User: The target is an adhesin from Pseudomonas.

Target sequence: MKSRLLALPLALLMTGSAWADQRIDHTLTVTATIPTDKFFVEPLGGNWMNDPQNMSFKPVDGTLEPIRKQLSVKSSSGAIKAKLLNSPAMTSGANTIALNVKIGSQVLSTKSEIVTTAADAAAGSVVDFLVTAGAKPTTGYVPGNYQGLVNLVFETPDPK

Starting minibinder: SKELEKLYKKLDKEAEKYVNGSKKEKKKYRKKMIKLLKKIEKYPVVKPVAETIIETLEGKTNVAFPNGNNLSRAGKIKLLVRIMRNIIRQAQ

The predicted pose of the binder on its target:
Amino acid sequence: MKSRLLALPLALLMTGSAWADQRIDHTLTVTATIPTDKFFVEPLGGNWMNDPQNMSFKPVDGTLEPIRKQLSVKSSSGAIKAKLLNSPAMTSGANTIALNVKIGSQVLSTKSEIVTTAADAAAGSVVDFLVTAGAKPTTGYVPGNYQGLVNLVFETPDPK
Amino acid sequence: SKELEKLYKKLDKEAEKYVNGSKKEKKKYRKKMIKLLKKIEKYPVVKPVAETIIETLEGKTNVAFPNGNNLSRAGKIKLLVRIMRNIIRQAQ
């Protein structure tokens, strides 16, 4: 009649929960954008064109970090040009910080300029996209929450 | 300016008709849009976008927007007209 004492140690072991906690599932969303092969401009390194881009403030010298990105470009119809549709700036109330936009070595303006030669455009190319803040005033940038838009367009000849 | 806003509203109305029009209707409304755009381009704040719309309507150049590469010509016109609205509003 002493086998019941052996059941107490076994029952104590069986009352211990050894099953796993809440399961954590990881889901990887996979997307692709497959452009036409005739003329395209696509952001590299994610869909950053659809998200706000932050120019981080550096307290050490009172400057703003540039936005540095890359674009994949292709045209079978000739060179690729780019232009700004207006003068870009970001604002906080009445305060304005101008923006400078550069693609590769080409500084953009509202005048259309070549950013990729016809040969490089036909092969497809990766070009740098750079946004910098205009010169810091002598008294520094006025504190505030700045925002603005860069309105730009890429152009190539229409196929004949 | 109040005149620029009036011109923009007329352009926006003709752009809707262009986008939704048949091939023959598109030819008609393209002509009306270009007449309005020639007046609009006198305003420096919108001159670059107005010129871009004219060039796109006339088929002289093909334009691309990042993440908008598969837009039709009508879709590109609609987007450019919307950008013009935003530029006018920011200038006010």
């Amino acid at each position: 009649m002493k086998s019941r004492l052996l059941a107490l140690p076994l029952a104590l072991l069986m009352t211990g929960s050894a099953w796993a906690d809440q399961r954590i599932d990881h889901t990887l969303t996979v997307t692709a954008t497959i452009p036409t092969d005739k003329f395209f401009v696509e952001p590299l390194g994610g869909n950053w064109m659809n998200d706000p881009q932050n120019m981080s403030f550096k307290p050490v010298d009172g400057t703003l970090e540039p936005i540095r990105k890359q674009l994949s470009v292709k045209s079978s119809s000739g060179a690729i040009k780019a232009k700004l549709l207006n003068s870009p700036a970001m604002t906080s109330g009445a305060n304005t910080i101008a923006l400078n936009v550069k693609i590769g070595s080409q500084v953009l303006s509202t005048k259309s300029e070549i950013v990729t030669t016809a040969a490089d455009a036909a092969a497809g190319s990766v070009v740098d996209f750079l946004v910098t803040a205009g010169a810091k005033p002598t008294t520094g940038y006025v504190p505030g929450n700045y925002q603005g838009l860069v309105n730009l367009v890429f152009e190539t000849p229409d196929p004949k | 300016s109040k005149e620029l806003e009036k011109l923009y509203k007329k352009l926006d109305k003709e752009a809707e008709k262009y986008v939704n029009g048949s091939k023959k209707e598109k030819k008609k409304y393209r002509k009306k849009m270009i007449k309005l755009l020639k007046k609009i381009e006198k305003y420096p704040v919108v001159k670059p976008v107005a010129e871009t719309i004219i060039e796109t309507l006339e088929g002289k150049t093909n334009v691309a927007f990042p993440n908008g590469n598969n837009l039709s010509r009508a879709g590109k016109i609609k987007l450019l007209v919307r950008i013009m609205r935003n530029i006018i509003r920011q200038a006010q």

Expert: Every structure and binding outcome here is predicted by computation rather than measured.

User: What does Pro48→Glu do in the binder's third helix?

Expert: It is predicted to weaken binding, so the starting design remains the template. Both side chains rest against the target's Leu85 and Thr110, but a charged glutamate probably suits that leucine's nonpolar surface less well.

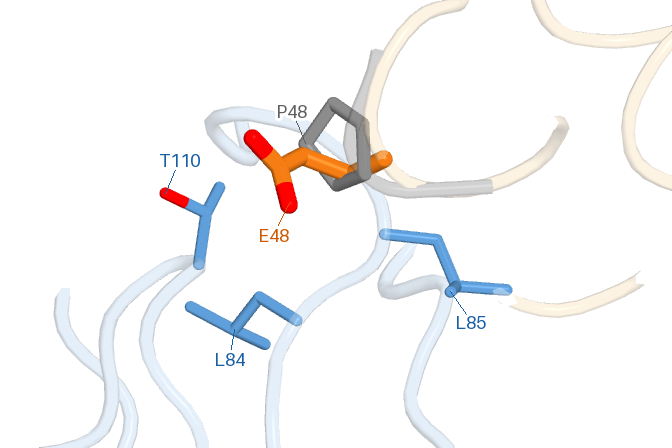
Pro48→Glu near the target's Leu85 and Thr110, with the old side chain gray, the new one orange and target residues blue. Only one of the repeated predictions is pictured each time, with dashes for its possible hydrogen bonds; some don't hold up in repeat predictions, and the text doesn't count them.

User: And Val63→Asn, in the binder's strand?

Expert: Predicted affinity is about the same, and the template stays. Asparagine keeps valine's contact with the target's Val153, while nearby contacts are both gained and lost. The position seems to tolerate a small polar side chain.

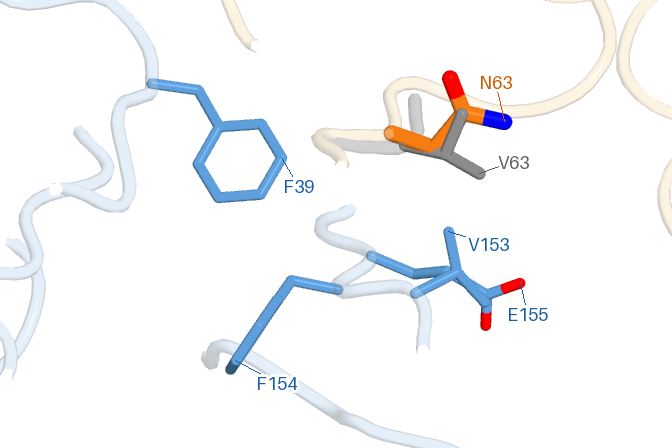
Val63→Asn with the target's Phe39, Val153, Phe154 and Glu155.

User: What about Pro66→Lys, in the loop after that strand?

Expert: This mutation is predicted to impair binding and is dropped. Proline nestles against the target's Met49 and Phe154. Lysine still touches Met49 and hydrogen-bonds to its backbone, but leaves Phe154, and neighboring binder residues lose contacts too. A compact, rigid ring likely fits this hydrophobic patch better.

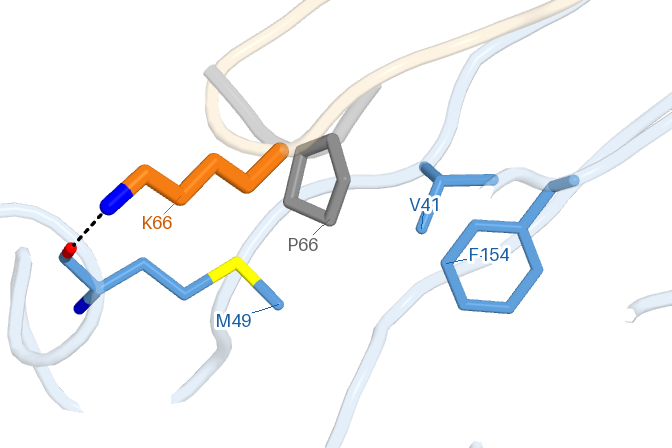
Pro66→Lys beside the target's Val41, Met49 and Phe154.

User: How does Ile83→His fare in the fourth helix?

Expert: Predicted affinity is lower, so isoleucine stays. It lies against the target's Leu85 and Asn151. Histidine still meets Leu85 and hydrogen-bonds to Asn151, but the salt bridge from binder Glu55 to target Lys83 disappears. The new bond may not repay the loss of an aliphatic side chain beside leucine.

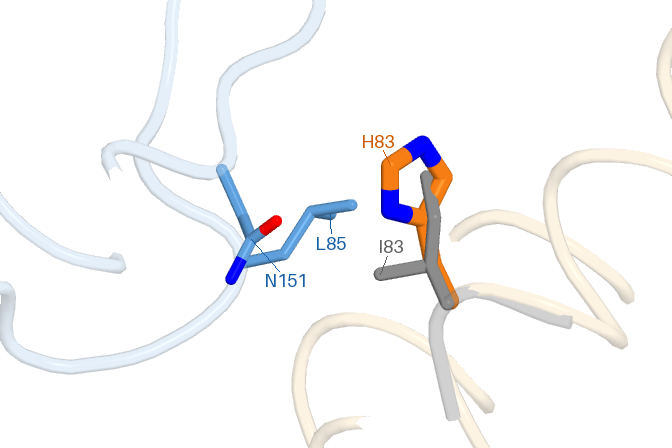
Ile83→His with the target's Leu85 and Asn151.

User: And Asn86→Gln, in the same helix?

Expert: It is predicted to improve binding, and this variant becomes the template. Neither residue touches the target consistently here, and the Glu55 salt bridge and a hydrogen bond from binder Thr61 are lost, so the contacts don't explain the gain. Glutamine's greater helix propensity may contribute.

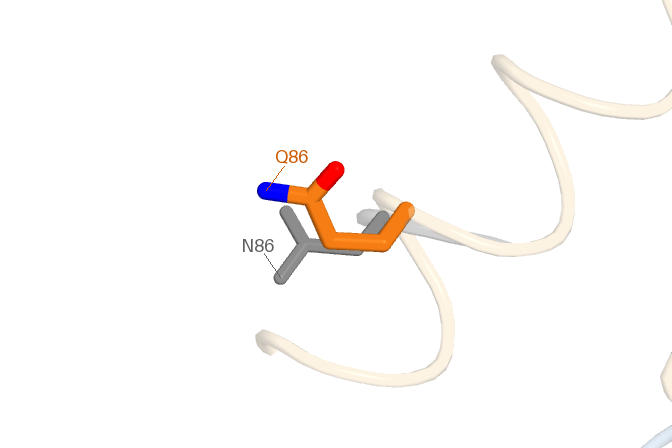
Asn86→Gln, with no target residue close enough to be drawn.

User: What happens with Pro48→Leu, Asn62→His and Phe65→Tyr together?

Expert: Predicted affinity is far lower, and all three are discarded. In the template, Pro48 meets the target's Leu85 and Thr110, Asn62 touches its Phe39 and pairs with its Thr156 backbone, and Phe65 covers its Val153. The variant cannot be placed reliably on the target, and no single mutation can be blamed.

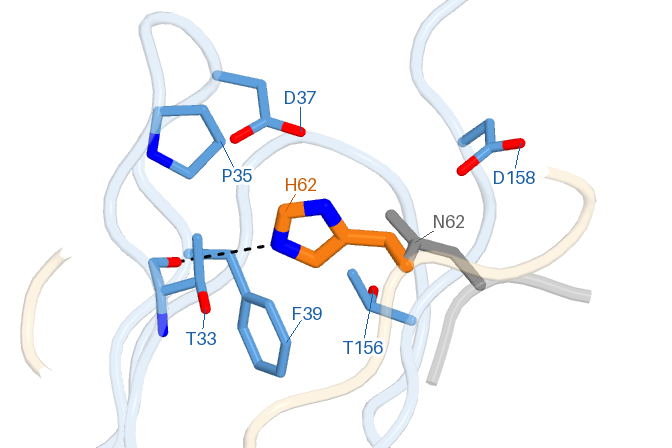
Asn62→His near the target's Phe39, Thr156 and Asp158.

User: What about Asn69→Gln, in the loop?

Expert: This is predicted to strengthen binding and is carried forward. Asparagine touches the target's Phe40 and Val41 and hydrogen-bonds to the Val41 backbone, whereas glutamine makes no lasting contact. Instead, binder Gly68 pairs with that backbone, Pro66 reaches the target's Leu152, and Thr61 meets its Glu155. The benefit plausibly comes from the loop settling differently.

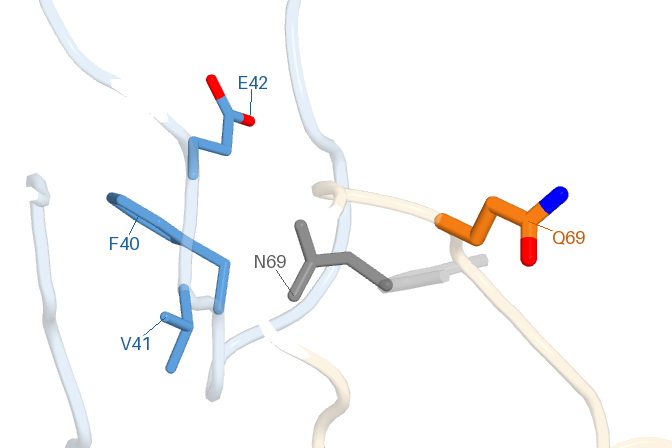
Asn69→Gln beside the target's Phe40, Val41 and Glu42.

User: And its neighbor, Gly68→Asn?

Expert: Binding is predicted to weaken, so glycine is retained. Its backbone bond to the target's Val41 is lost, as is the contact between binder Pro66 and target Leu152. Binder Asn67 and Gln69 pick up contacts, apparently without compensating. Glycine may permit a loop shape that a side chain disfavors.

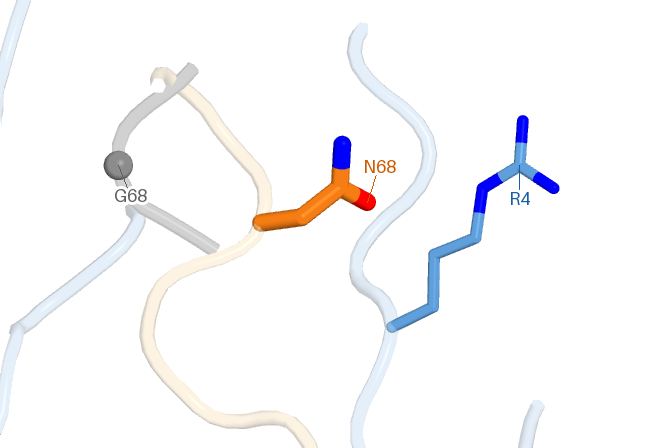
Gly68→Asn, with the old binder laid onto the new pose and the target's Arg4 drawn.

User: How about Thr61→Ile and Asn62→Asp in the strand, with Arg82→Leu in the fourth helix?

Expert: Predicted affinity is higher, and all three enter the template. Ile61 lies against the target's Glu155, as threonine did. Asp62 keeps the target's Phe39 and the backbone bond to Thr156, but no longer touches Asp158. Position 82 has no persistent contact either way, and binder Pro48 gains a backbone hydrogen bond to target Lys83. The credit cannot be divided among the mutations.

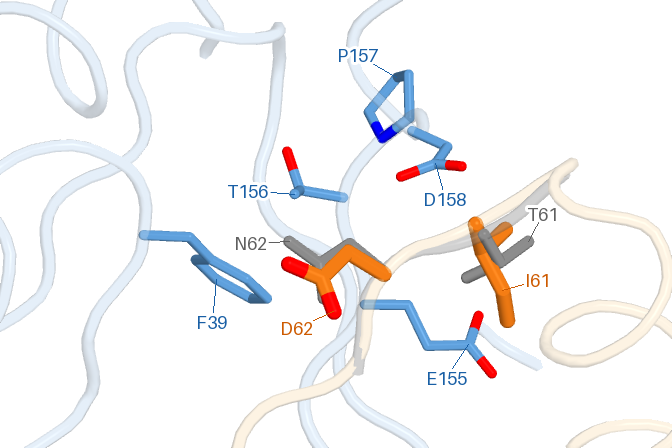
Thr61→Ile and Asn62→Asp with the target's Phe39, Glu155, Thr156 and Asp158.

User: What does Val63→Ile do?

Expert: It leaves predicted binding essentially unchanged and is not adopted. Isoleucine meets the target's Val153 just as valine does, so the extra carbon seems to add nothing.

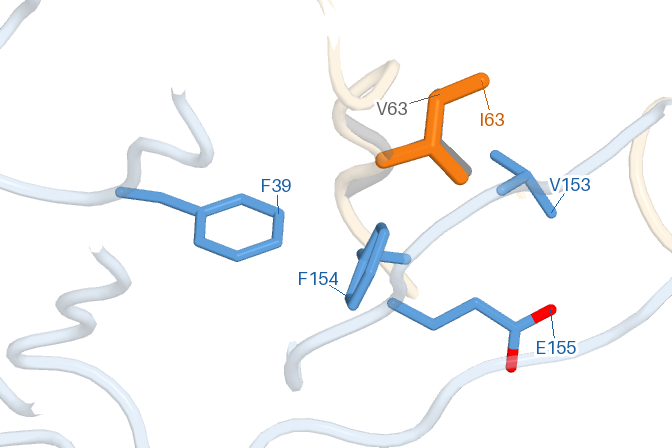
Val63→Ile with the target's Phe39, Val153, Phe154 and Glu155.

User: And Leu80→Arg, in the fourth helix?

Expert: It is predicted to impair binding, so leucine stays. Leucine only grazes the target's Leu85, and arginine finds no regular partner. Binder Glu51 gains a salt bridge to target Lys83, but Thr52 loses its hydrogen bond to that lysine, and Pro66 leaves the target's Leu71. Leu80 may help by supporting the binder's own fold.

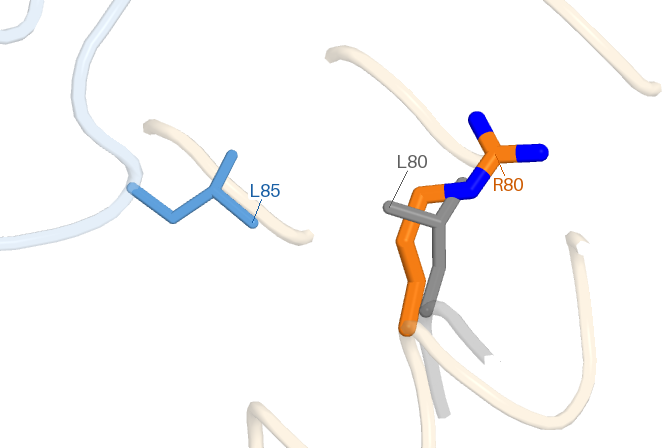
Leu80→Arg near the target's Leu85.

User: What about Thr52→Ser in the third helix, Lys60→Asn just before the strand, and Ala64→Val within it?

Expert: Together they are predicted to weaken binding greatly, and none is kept. Ser52 retains the hydrogen bond to the target's Lys83 and adds one to Glu155. Asn60 keeps the backbone bond to its Asp158, and Val64 preserves alanine's contacts with its Phe39, Val41 and Phe154. Binder Pro66 and Asn67 lose the target's Leu71 and Met49, respectively. Valine might crowd the strand, but the contacts hardly explain so large a drop.

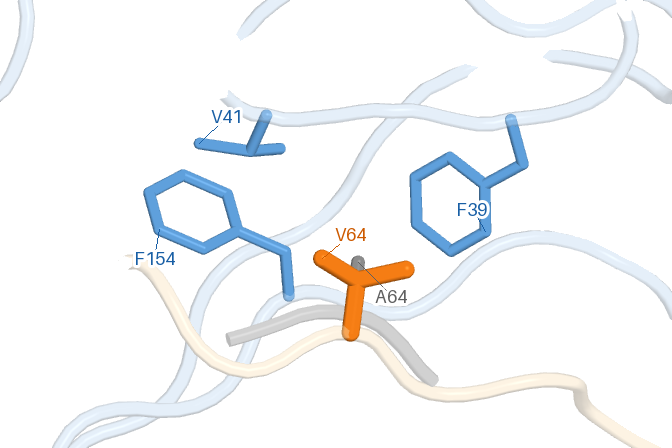
Ala64→Val among the target's Phe39, Val41 and Phe154.

User: How does Ile61→Ala fare?

Expert: Predicted affinity falls, and the template keeps Ile61. Alanine gives up the target's Glu155 and only brushes its Thr156 and Asp158. Backbone hydrogen bonds from binder Pro48 to target Lys83 and from binder Lys60 to target Asp158 also vanish. A larger, β-branched residue probably steadies the strand.

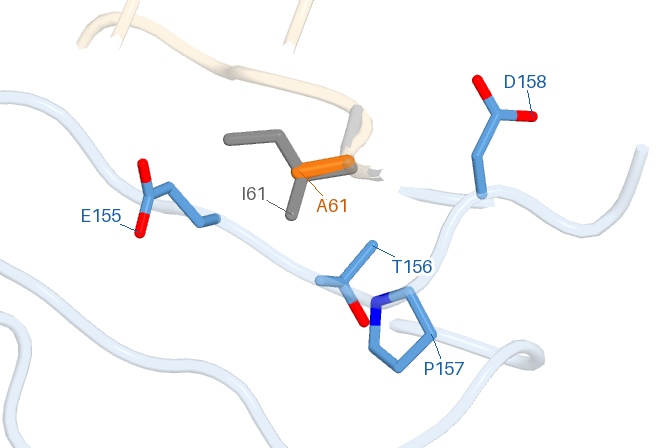
Ile61→Ala beside the target's Glu155, Thr156 and Asp158.

User: And Asp62→Trp, with Arg73→Tyr and Ile87→His in the fourth helix?

Expert: The combination is predicted to impair binding and is set aside. Trp62 keeps aspartate's contacts and spreads over the target's Thr156, Asp158 and Pro159. His87 stays against its Leu85 and Asn86, adding a hydrogen bond to Asn151. Tyr73, however, loses arginine's salt bridge to target Asp158, and binder Pro48, Pro66 and Asn67 each lose a contact. The missing bridge is a plausible cause, though untested alone.

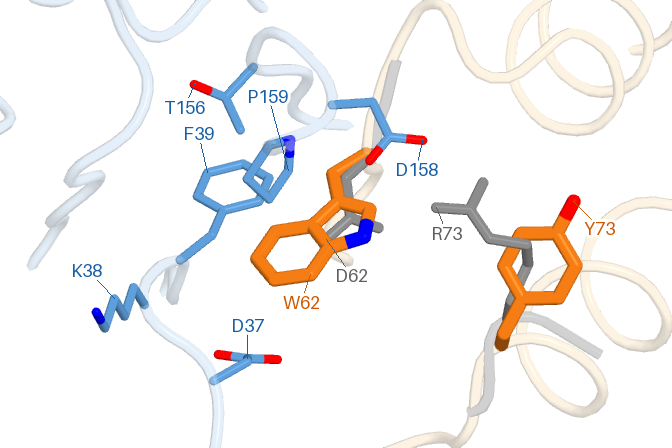
Asp62→Trp and Arg73→Tyr near the target's Phe39, Thr156, Asp158 and Pro159.

User: What happens with Pro48→Gln, Val63→Trp and Gly68→Met?

Expert: Predicted affinity drops sharply, so the template stands. No dependable binding arrangement emerges to compare with the old contacts of Pro48 at the target's Lys83, Leu85 and Thr110, Val63 at its Val153, and Gly68 at its Val41. Earlier single mutations suggest that positions 48 and 68 are sensitive, but tryptophan's bulk could also matter.

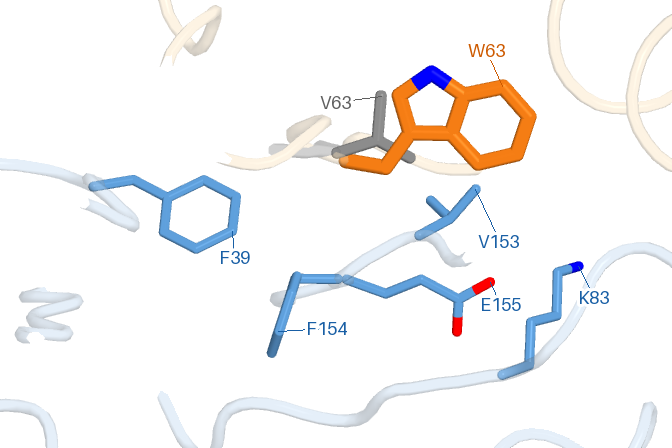
Val63→Trp near the target's Lys83, Val153, Phe154 and Glu155.

User: Which design is best overall, and what does this target want?

Expert: The best carries Thr61→Ile, Asn62→Asp, Asn69→Gln, Arg82→Leu and Asn86→Gln, and its predicted affinity is far higher than the starting design's.

Final sequence: SKELEKLYKKLDKEAEKYVNGSKKEKKKYRKKMIKLLKKIEKYPVVKPVAETIIETLEGKIDVAFPNGQNLSRAGKIKLLVLIMRQIIRQAQ

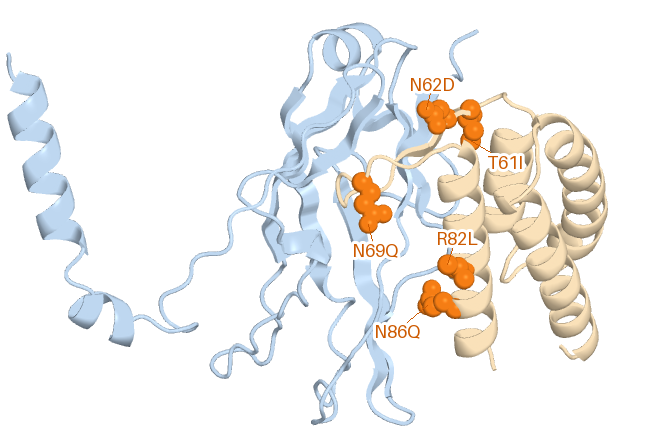
The final complex, with the target pale blue, the binder pale orange and side chains that differ from the start as orange spheres.

The predictions favor a binder whose residues 60 to 64 pair through their backbone with the target's Phe154, Thr156 and Asp158. Position 61 prefers isoleucine to alanine, while 63 accepts valine, isoleucine or asparagine. Asp62 and Ala64 sit against the target's Phe39, though neither was varied alone. In the binder's loop, the predictions favor Pro66 against the target's Met49, Leu71, Leu152 and Phe154, Gly68 paired with its Val41, and glutamine at 69.

From the binder's helices, nonpolar Pro48, Val49, Ile83 and Ile87 gather around the target's Leu85. Polar contacts complete the modelled interface: Thr52 with the target's Lys83, Arg73 with its Asp158, and Gln86, in the final structure, with its Asn151.

The predictions disfavor charged replacements at binder positions 48, 66 and 80, histidine at 83, and replacing Gly68. An added hydrogen bond or broader contact does not by itself mean higher predicted affinity.